On the target, one arginine sat where both chains of the antibody met, and most of this story turns around it. The target was ferredoxin from Myxococcia, an iron-sulfur protein that carries electrons, and the sequence shown may be one domain of it. Everything that follows, shapes and outcomes alike, came out of a computer; nothing was measured.

The target sequence: MLAKVRFEPSGRAVEVAPGTSLLDAARQAGLPVARACGAGGICGRCGLRVIAGGERLEPPSETEIVTRRRNRVSEELRLACRVAVAGDLVVTASYW

The starting antibody Fv, heavy chain (VH) and light chain (VL): VH: QVQLVESGPGRVKPSQTLSLTCTVSGDSVTNSDNYWNWIRQPAGKELEWIGRILLPELTLYNPSLKSRVTISVDRSKNEFSLTLNSVTAADTAVYFCGRQKVFRGIDYWGQGTLVTVSS VL: AIQMTQSPSTLSASVGDRVTITCRASQDIGKFLAWYQQKPGKAPKLLIYDATTLQSGVPTRFSGSGSGTEFTLTISSLQPDDFASYYCQQDFEGLTFGRGTKVEIK

Predicted complex (target, then binder):
């Protein structure tokens, strides 16, 4: 059972297996995502905002919270490398 | 019960700006689960998607029209609007507004309004 | 831009016939496809979204199939209310409608 992820404002979409990271989903859609730390969740450069479907996501882990704080990423944002897709999502970032 | 109603002038002169408004009831134009679309159809011809807006800031436009199109939201009146610049006779069509839940189709449409571009 | 090629452009059929309409996408669009019915002078009506999911209130004689690049709308037993034009629409990247298929009385 696949989940749909749409990336705004480009409008691109992909279908991915639940558990797929949002970073990998974005790369599958051919969209740029920064990963200075190799998806380790350290650099905080993969920030994004969830527009729809966020209620189905696990809350941020302690690691994600610390990484956001350390890198001055707004607490309204999620780190793409730390989000596992669980259901349909619409997300946005300034570079999409 | 969601309802959409298009309004605006029925005639626009060439080179001028076409402006239409869609008044929405039964749902909010800022509902993040819904895209708000504009679509047009020249007489006897195919449907053409013009563009859509999600929230007041996330727009996507048909590339063939992008240079001339703006879609915007008026939250206080619960409306969204279409502006199409520099019109020609080729822009004569019935214009529809439509609601689309994310990942679904356009499930509510206005009745359509004819806009004629003529001198 | 993704192009949608719809066939046939016109189809003559009788009440009770099985009607099949095909839509082809210029690239793989997964299941991001919808079907609409439109009668003259009216707004389109959503029939199917996500390629195969029937919209609420749409009769079960309508069905959709396909994924990737080739999609089919089927009317299992044509009724008088079904003489109309039918459009496919992709939602994979932007929105693109097919040119439509007019289903006429034979």
């Amino acid at each position: 059972m696949l989940a749909k992820v749409r990336f705004e404002p480009s409008g691109r979409a992909v279908e991915v297996a639940p558990g797929t990271s949002l970073l990998d989903a974005a790369r599958q859609a051919g969209l740029p995502v920064a990963r200075a730390c190799g998806a380790g969740g350290i650099c905080g450069r993969c920030g994004l905002r969830v527009i729809a479907g966020g209620e189905r996501l696990e809350p941020p882990s302690e690691t994600e919270i610390v990484t956001r704080r350390r890198n001055r990423v707004s607490e309204e944002l999620r780190l793409a490398c730390r989000v596992a897709v669980a259901g349909d999502l619409v997300v946005t970032a300034s570079y999409w | 019960q969601v309802q959409l109603v298009e309004s605006g002038p029925g005639r626009v002169k060439p080179s001028q700006t076409l402006s239409l408004t869609c008044t929405v009831s039964g749902d909010s134009v800022t509902n993040s689960d819904n895209y708000w679309n504009w679509i047009r159809q020249p007489a006897g011809k195919e449907l053409e998607w013009i563009g859509r807006i999600l929230l007041p800031e996330l727009t996507l436009y048909n590339p063939s029209l992008k240079s001339r199109v703006t879609i915007s939201v008026d939250r206080s009146k619960n409306e969204f609007s279409l502006t199409l610049n520099s019109v020609t006779a080729a822009d004569t069509a019935v214009y529809f507004c439509g609601r689309q839940k994310v990942f679904r189709g356009i499930d509510y449409w206005g009745q359509g309004t004819l806009v004629t571009v003529s001198s | 831009a993704i192009q949608m090629t719809q066939s046939p452009s016109t189809l003559s059929a009788s009440v009770g016939d099985r009607v099949t309409i095909t839509c082809r996408a210029s690239q793989d669009i997964g299941k991001f496809l919808a079907w609409y019915q439109q009668k003259p002078g009216k707004a389109p009506k959503l029939l199917i979204y996500d390629a195969t999911t029937l919209q609420s209130g749409v009769p079960t004689r309508f069905s959709g199939s396909g994924s990737g690049t080739e999609f089919t709308l089927t009317i299992s037993s044509l009724q008088p209310d079904d003489f109309a034009s039918y459009y496919c629409q992709q939602d994979f990247e932007g929105l693109t409608f097919g040119r439509g298929t007019k289903v006429e009385i034979k």

Residues were counted straight along each chain, not by an antibody numbering scheme. Binder residues carry VH or VL; those without a label belong to the target.

That arginine was Arg6. In the starting model, VL Asp91 formed a salt bridge with it and VH Phe103 packed on it, along with Lys4, Val5, Asp88, Leu89 and Val90. VH Arg52 came close to Arg6 too, like charge facing like, while forming a salt bridge with Glu8. VH Tyr35 hydrogen-bonded to Glu8. On the light-chain side, VL Phe32 packed on Lys4, Ala13, Val14 and Glu15, VL Asp50 paired with Lys4, and VL Glu93 paired with Arg12. So the surface was mixed: a greasy strip edged with charge.

The first candidate paired VH L60N, in CDR-H2, with VL E93D, in CDR-L3. Its predicted affinity was lower, so the starting design stayed the current lead. VH Leu60 had packed on Ser10; Asn60 hydrogen-bonded to Ser10's backbone instead. VL Asp93 lost the salt bridge with Arg12, perhaps because its side chain is shorter. The two changes can't be separated here.

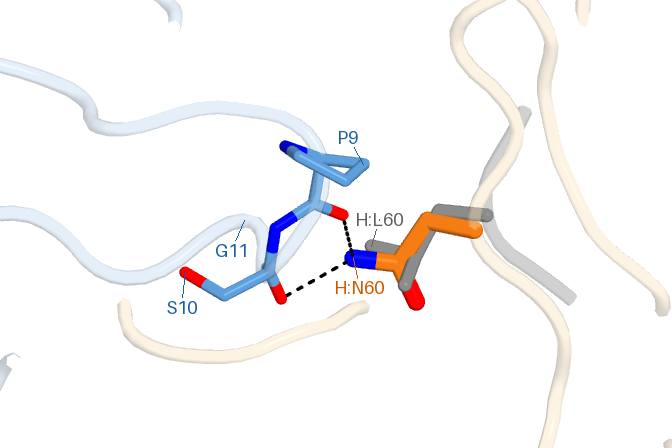
VH L60N beside Pro9, Ser10 and Gly11 of the target, with the old side chain in gray, the new one in orange and the target's residues in blue. Here and below, any dashes link polar atoms that lie close in one sampled model; a bond that most other predictions lack is treated as absent in the text.

Next came VH F103Y + VL D50F, in CDR-H3 and CDR-L2. This one scored below the current lead in the prediction, and was dropped. VH Tyr103 gained a hydrogen bond to the backbone of Leu89 but no longer packed on Val5 or Arg6. VL Phe50 packed on Lys4 and Glu15, where Asp50 had made a salt bridge with Lys4. A likely reason is that an uncharged ring could not replace that charge pairing.

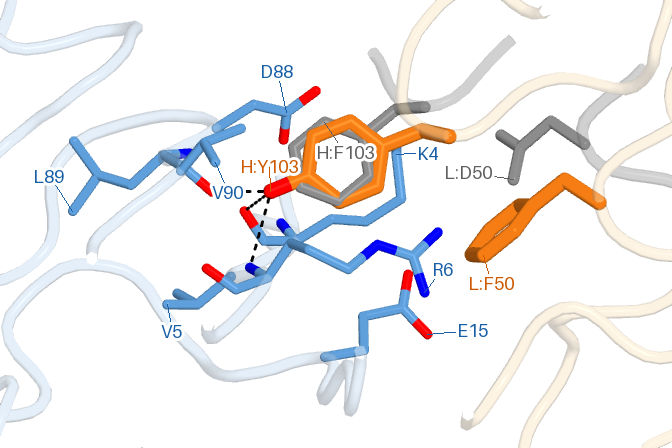
VH F103Y and VL D50F, drawn with Lys4, Val5, Arg6, Glu15, Asp88, Leu89 and Val90.

The following candidate was VH Y35E + VH L60N, with position 35 in CDR-H1. The predicted effect was strongly negative, and the lead was unchanged. VH Tyr35 had both packed on Glu8 and hydrogen-bonded to it. The model gave no dependable placement for the new side chains, so their contacts can't be read. Still, an acid opposite Glu8 probably brought repulsion.

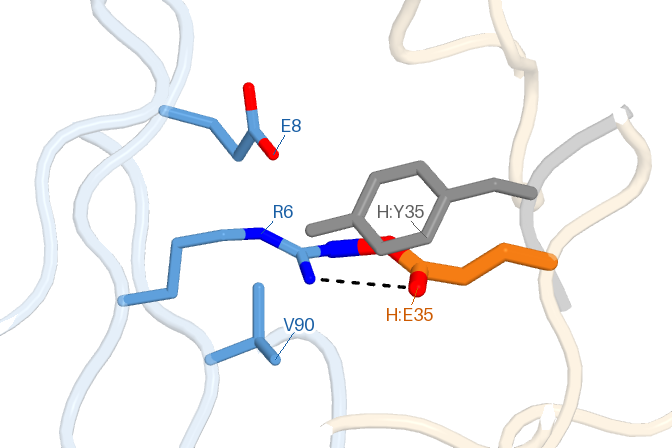
VH Y35E near Arg6, Glu8 and Val90.

VH L60Q + VL G94H returned to CDR-H2 and added a change in CDR-L3. Predicted affinity was lower again, and the lead held. VH Gln60 reached Glu8 with a hydrogen bond but gave up Leu60's packing on Ser10. VL position 94 made only fleeting contact before and after. Elsewhere, VH Arg52 lost its salt bridge with Glu8, and VH Ser32 lost its hydrogen bond to Ile51's backbone. The lost charge pair may have mattered most.

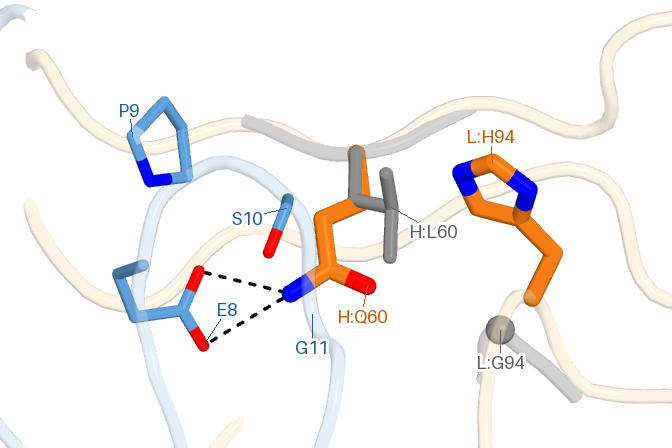
VH L60Q and VL G94H, shown with Glu8, Pro9, Ser10 and Gly11.

Then VH S32G + VH R52L, in CDR-H1 and CDR-H2. It fell far below the current lead in predicted affinity and went no further. The starting contacts were VH Ser32 to the backbone of Ile51 and VH Arg52 to Glu8. Neither glycine nor leucine has a side chain able to make those bonds, which is a plausible reason for the drop, though the new pose itself was not reliable.

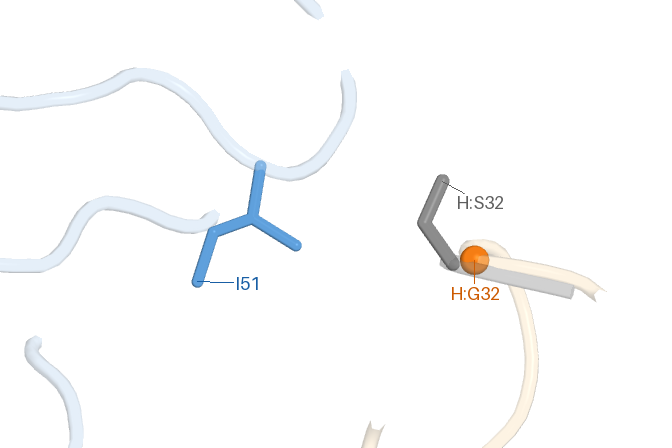
VH S32G near Ile51, with the variant laid onto the earlier design's pose.

VH R52S + VL D91W changed a charged residue on each chain, in CDR-H2 and CDR-L3. The predicted effect was again strongly negative; the lead stayed put. VL Asp91 had held Arg6 through a salt bridge and a backbone hydrogen bond, and VH Arg52 had paired with Glu8. Serine and tryptophan carry no charge, so both pairings were presumably lost, but the new pose was too uncertain to confirm it or to divide the blame.

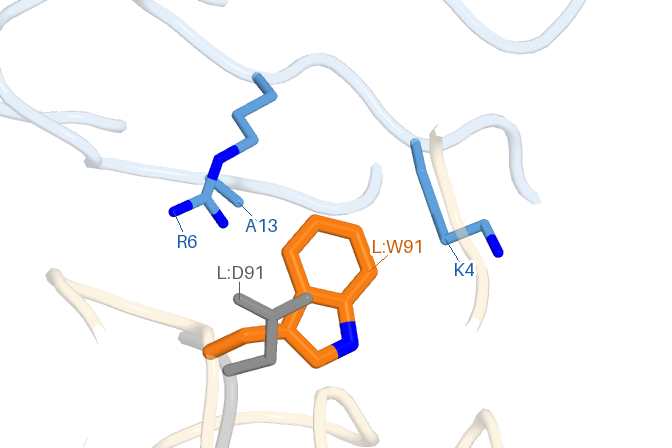
VL D91W, drawn with Lys4, Arg6 and Ala13.

VH Y35E + VH F103E put an acid in CDR-H1 and another in CDR-H3. Predicted affinity was much lower, and nothing was carried forward. VH Phe103 had been the broadest hydrophobic contact, from Lys4 across to Val90. Glutamate is poorly suited to packing on Val5, Leu89 and Val90, which probably hurt, although once more no trustworthy pose emerged.

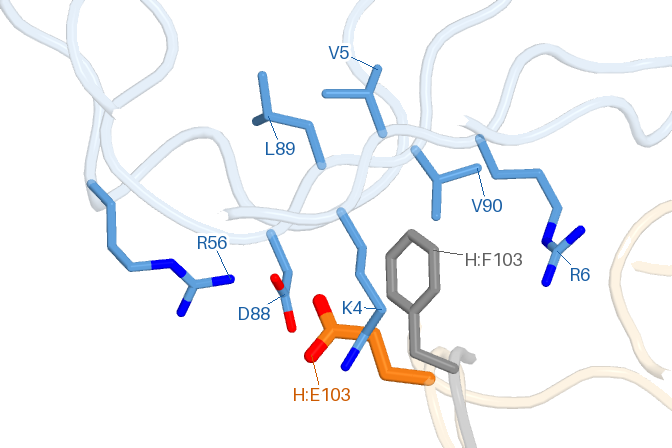
VH F103E, laid onto the earlier design's pose, with Lys4, Val5, Arg6, Arg56, Asp88, Leu89 and Val90.

Next, VH T30I + VL K31S, in CDR-H1 and CDR-L1. This candidate scored above the lead in the prediction and became the current lead, so both changes were carried forward. VH position 30 had no steady contact before or after. VL Lys31 had only grazed Glu15; Ser31 hydrogen-bonded to Glu15 and Lys4, and its backbone bonded to Lys4 too. A small polar side chain may simply have suited that charged corner. Some contacts weakened: VL Phe92 lost its backbone pairing with Ala13, and VL Glu93 its packing on Arg12. VH Leu58 moved its packing from Ile51 to Pro9.

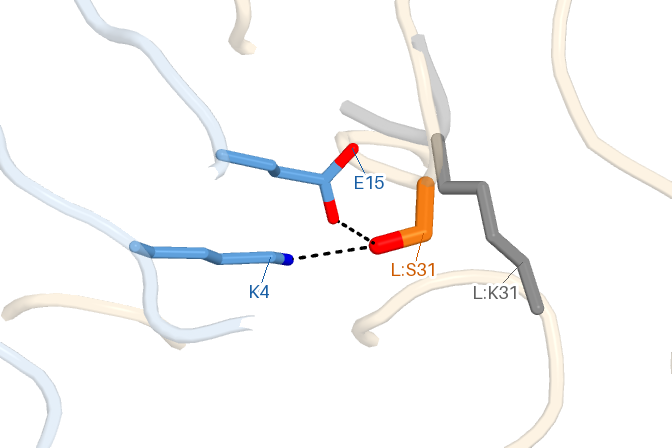
VL K31S next to Lys4 and Glu15.

On that new lead came VH V102H + VL F92A, in CDR-H3 and CDR-L3. Predicted affinity was higher, so this candidate took over as the current lead with both changes kept. VH His102 packed on Val90 just as Val102 had. VL Phe92 had made only light contact with Arg6, Gly11 and Ala13, whereas Ala92 paired backbone to backbone with Ala13, and VL Glu93 again packed on Arg12 and formed a salt bridge with it. Perhaps the smaller side chain let the loop sit closer. VH Ser32's bond to Ile51 disappeared.

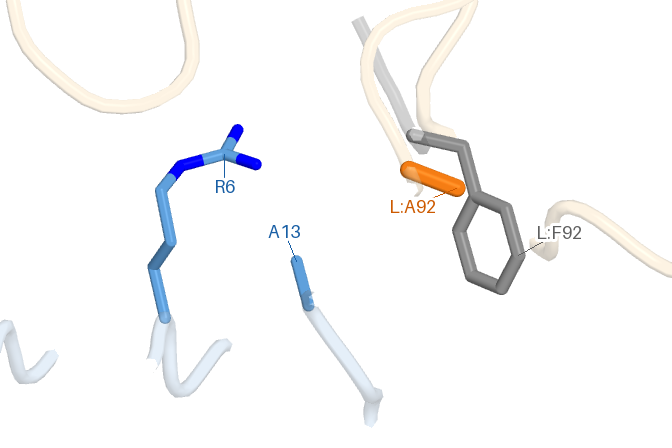
VL F92A beside Arg6 and Ala13.

VH F103Q + VL F32Y changed an aromatic residue on each chain, in CDR-H3 and CDR-L1. The prediction put it far below the lead, which stayed as it was. VH Gln103 gained hydrogen bonds to Arg6 and to the backbones of Lys4 and Leu89, but packed only on Lys4. VL Tyr32 kept all of Phe32's packing and added a bond to Val14's backbone. The contacts point to the shrunken hydrophobic patch under VH 103, though the pair was never split.

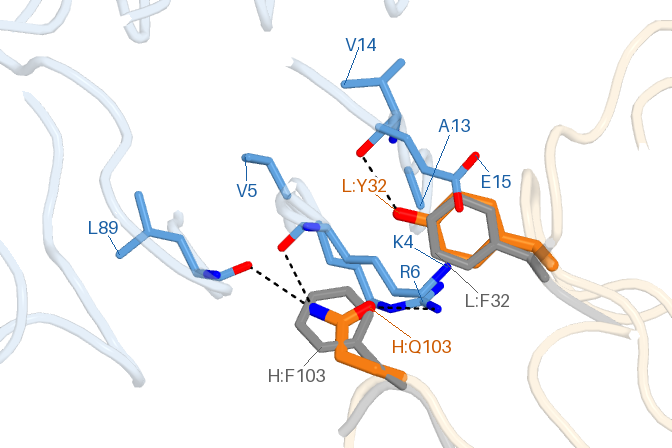
VH F103Q and VL F32Y, with Lys4, Val5, Arg6, Ala13, Val14, Glu15 and Leu89.

Then VH L55G + VL E93N, in CDR-H2 and CDR-L3. The predicted effect was close to nil, and the lead was not replaced. VH position 55 touched nothing steadily either way. VL Asn93 lost the salt bridge with Arg12, and VH Glu57 lost its own with Arg49. Since the prediction barely moved, those outlying charge pairs may contribute little.

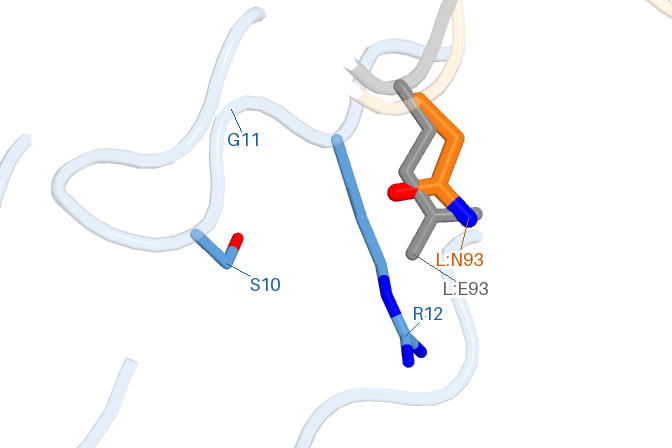
VL E93N near Ser10, Gly11 and Arg12.

VH F103Y + VL E93D brought back two changes seen earlier in other pairings. Predicted affinity was lower, and the lead remained. Yet VH Tyr103 kept all of Phe103's packing and added hydrogen bonds to the backbones of Lys4, Arg6 and Leu89, while VL Asp93 kept both its packing and its salt bridge with Arg12. The contacts listed don't explain this result.

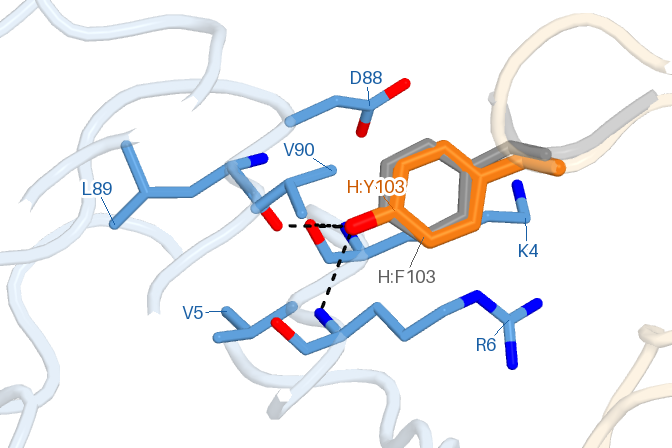
VH F103Y, drawn with Lys4, Val5, Arg6, Asp88, Leu89 and Val90.

VL S31D + VL F32G changed neighbors in CDR-L1. The candidate scored far below the lead in the prediction and was set aside. VL Asp31 gained a salt bridge with Lys4 but also sat near Glu15, like charge to like. VL Gly32 made no steady contact where Phe32 had packed on Lys4, Ala13, Val14 and Glu15. Losing that whole ring is the likelier cause, with the neighbor's share unknown.

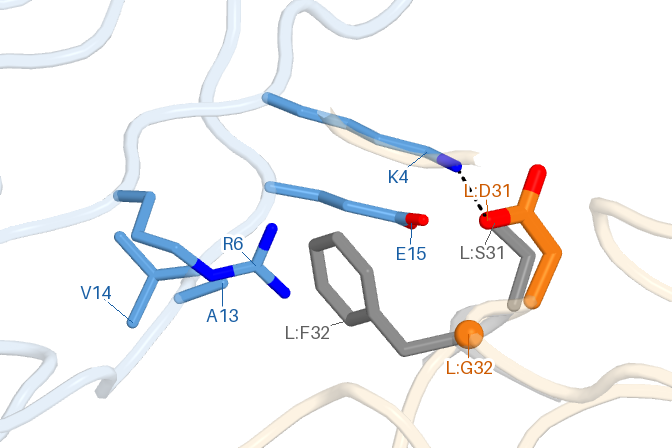
VL F32G and VL S31D, with Lys4, Arg6, Ala13, Val14 and Glu15.

VH Y35K + VH F103M followed, in CDR-H1 and CDR-H3. Predicted affinity was much lower; the lead stood. VH Lys35 did form a salt bridge with Glu8, but it also came close to Arg6, and like charges repel. VH Met103 kept its packing on Lys4, Val5 and Arg6 and lost Asp88, Leu89 and Val90.

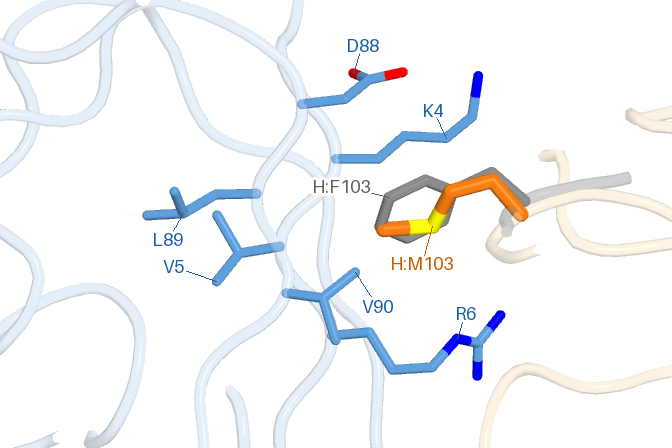
VH F103M from this pairing, with Lys4, Val5, Arg6, Asp88, Leu89 and Val90.

VH F103M + VL G94D kept the methionine and left VH Tyr35 alone. The predicted effect was negative, though not as severe as for the previous candidate, and the lead did not change. VH Met103 packed on the same reduced set, Lys4, Val5 and Arg6. VL Asp94 made no steady contact. The flexible methionine probably covered less of the strip than the ring had.

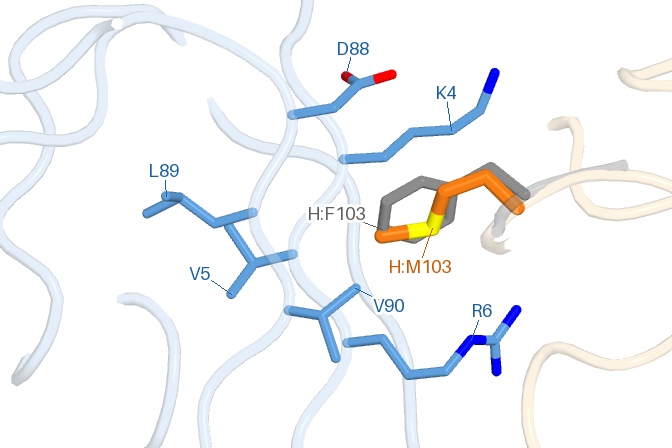
VH F103M, now paired with VL G94D, near Lys4, Val5, Arg6, Asp88, Leu89 and Val90.

VH H102Y + VH F103M altered two neighbors in CDR-H3. It scored below the lead in the prediction, so the lead was kept. VH Tyr102 gained plenty: packing on Ala52, Asp88 and Val90, a hydrogen bond to Arg56, and a backbone bond to Arg6. VH Met103 packed on Lys4, Val5, Arg6 and Asp88, but not on Leu89 or Val90. The new contacts apparently didn't make up for that loss.

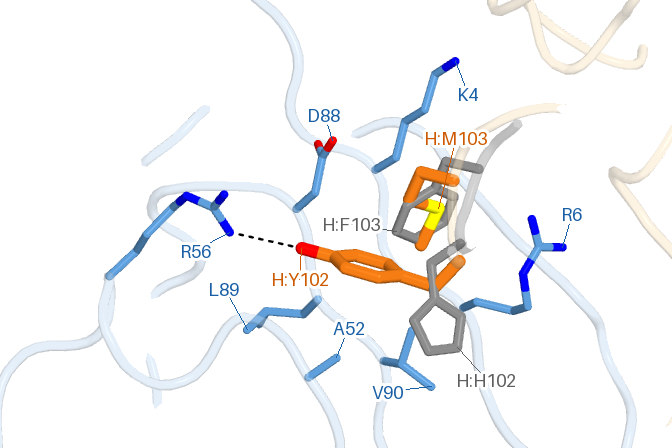
VH F103M and VH H102Y, with Lys4, Arg6, Ala52, Arg56, Asp88, Leu89 and Val90.

VH E57Y + VL D50K replaced two acids, in CDR-H2 and CDR-L2. Predicted affinity was about level with the lead, and the candidate was not adopted. VH Tyr57 made no steady contact, so the salt bridge with Arg49 was gone. VL Lys50 packed on Lys4 in place of Asp50's salt bridge, but Asp50 had also sat near Glu15, an unfavorable neighbor. That trade may have roughly balanced.

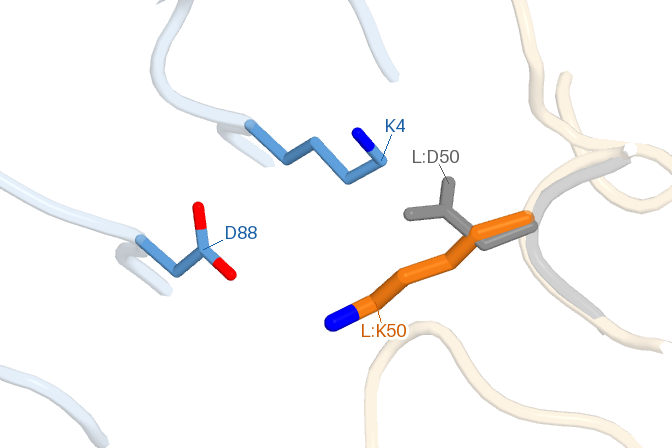
VL D50K beside Lys4 and Asp88.

The lead at that point was the overall best: the starting antibody with VH T30I + VH V102H + VL K31S + VL F92A. Its predicted affinity was far higher than the starting design's, and its modelled interface was confident.

The final design: VH: QVQLVESGPGRVKPSQTLSLTCTVSGDSVINSDNYWNWIRQPAGKELEWIGRILLPELTLYNPSLKSRVTISVDRSKNEFSLTLNSVTAADTAVYFCGRQKHFRGIDYWGQGTLVTVSS VL: AIQMTQSPSTLSASVGDRVTITCRASQDIGSFLAWYQQKPGKAPKLLIYDATTLQSGVPTRFSGSGSGTEFTLTISSLQPDDFASYYCQQDAEGLTFGRGTKVEIK

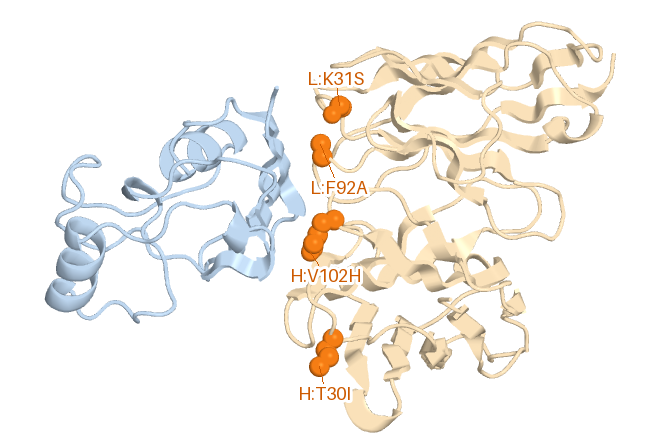
The whole final complex, with the target in pale blue, the binder in pale orange, and the side chains that differ from the start as orange spheres.

So what did this target want, as far as the predictions can say? Above all, they favored phenylalanine at VH 103, over the strip from Lys4 to Val90. Tyrosine, methionine, glutamine and glutamate there all came in lower-ranked candidates, always with a partner change, and added hydrogen bonds never rescued them. VL 32 seemed to want an aromatic ring; its loss came with a large drop, while tyrosine was tried only beside a poor VH 103 change.

Around Glu8 and Arg6, the predictions favored keeping VH Tyr35, VH Arg52 and VL Asp91. Charge of either sign at VH 35 came with large drops, as did uncharged replacements at VH 52 and VL 91, though none was tested alone. VH 60 looked better greasy than as asparagine or glutamine, with the same caution.

Small side chains suited VL 31 and VL 92, as serine and alanine, within pairs that improved the prediction. VH 30 gave no contact that explains its part. The outer charges, VH Glu57, VL Asp50 and VL Glu93, looked more negotiable: each was replaced in a candidate that stayed level, although other changes at VL 50 and VL 93 sat in weaker pairs. The advice, then, is to protect the aromatic core and the charges facing Arg6 and Glu8, avoid polar swaps at VH 103, and explore the rim.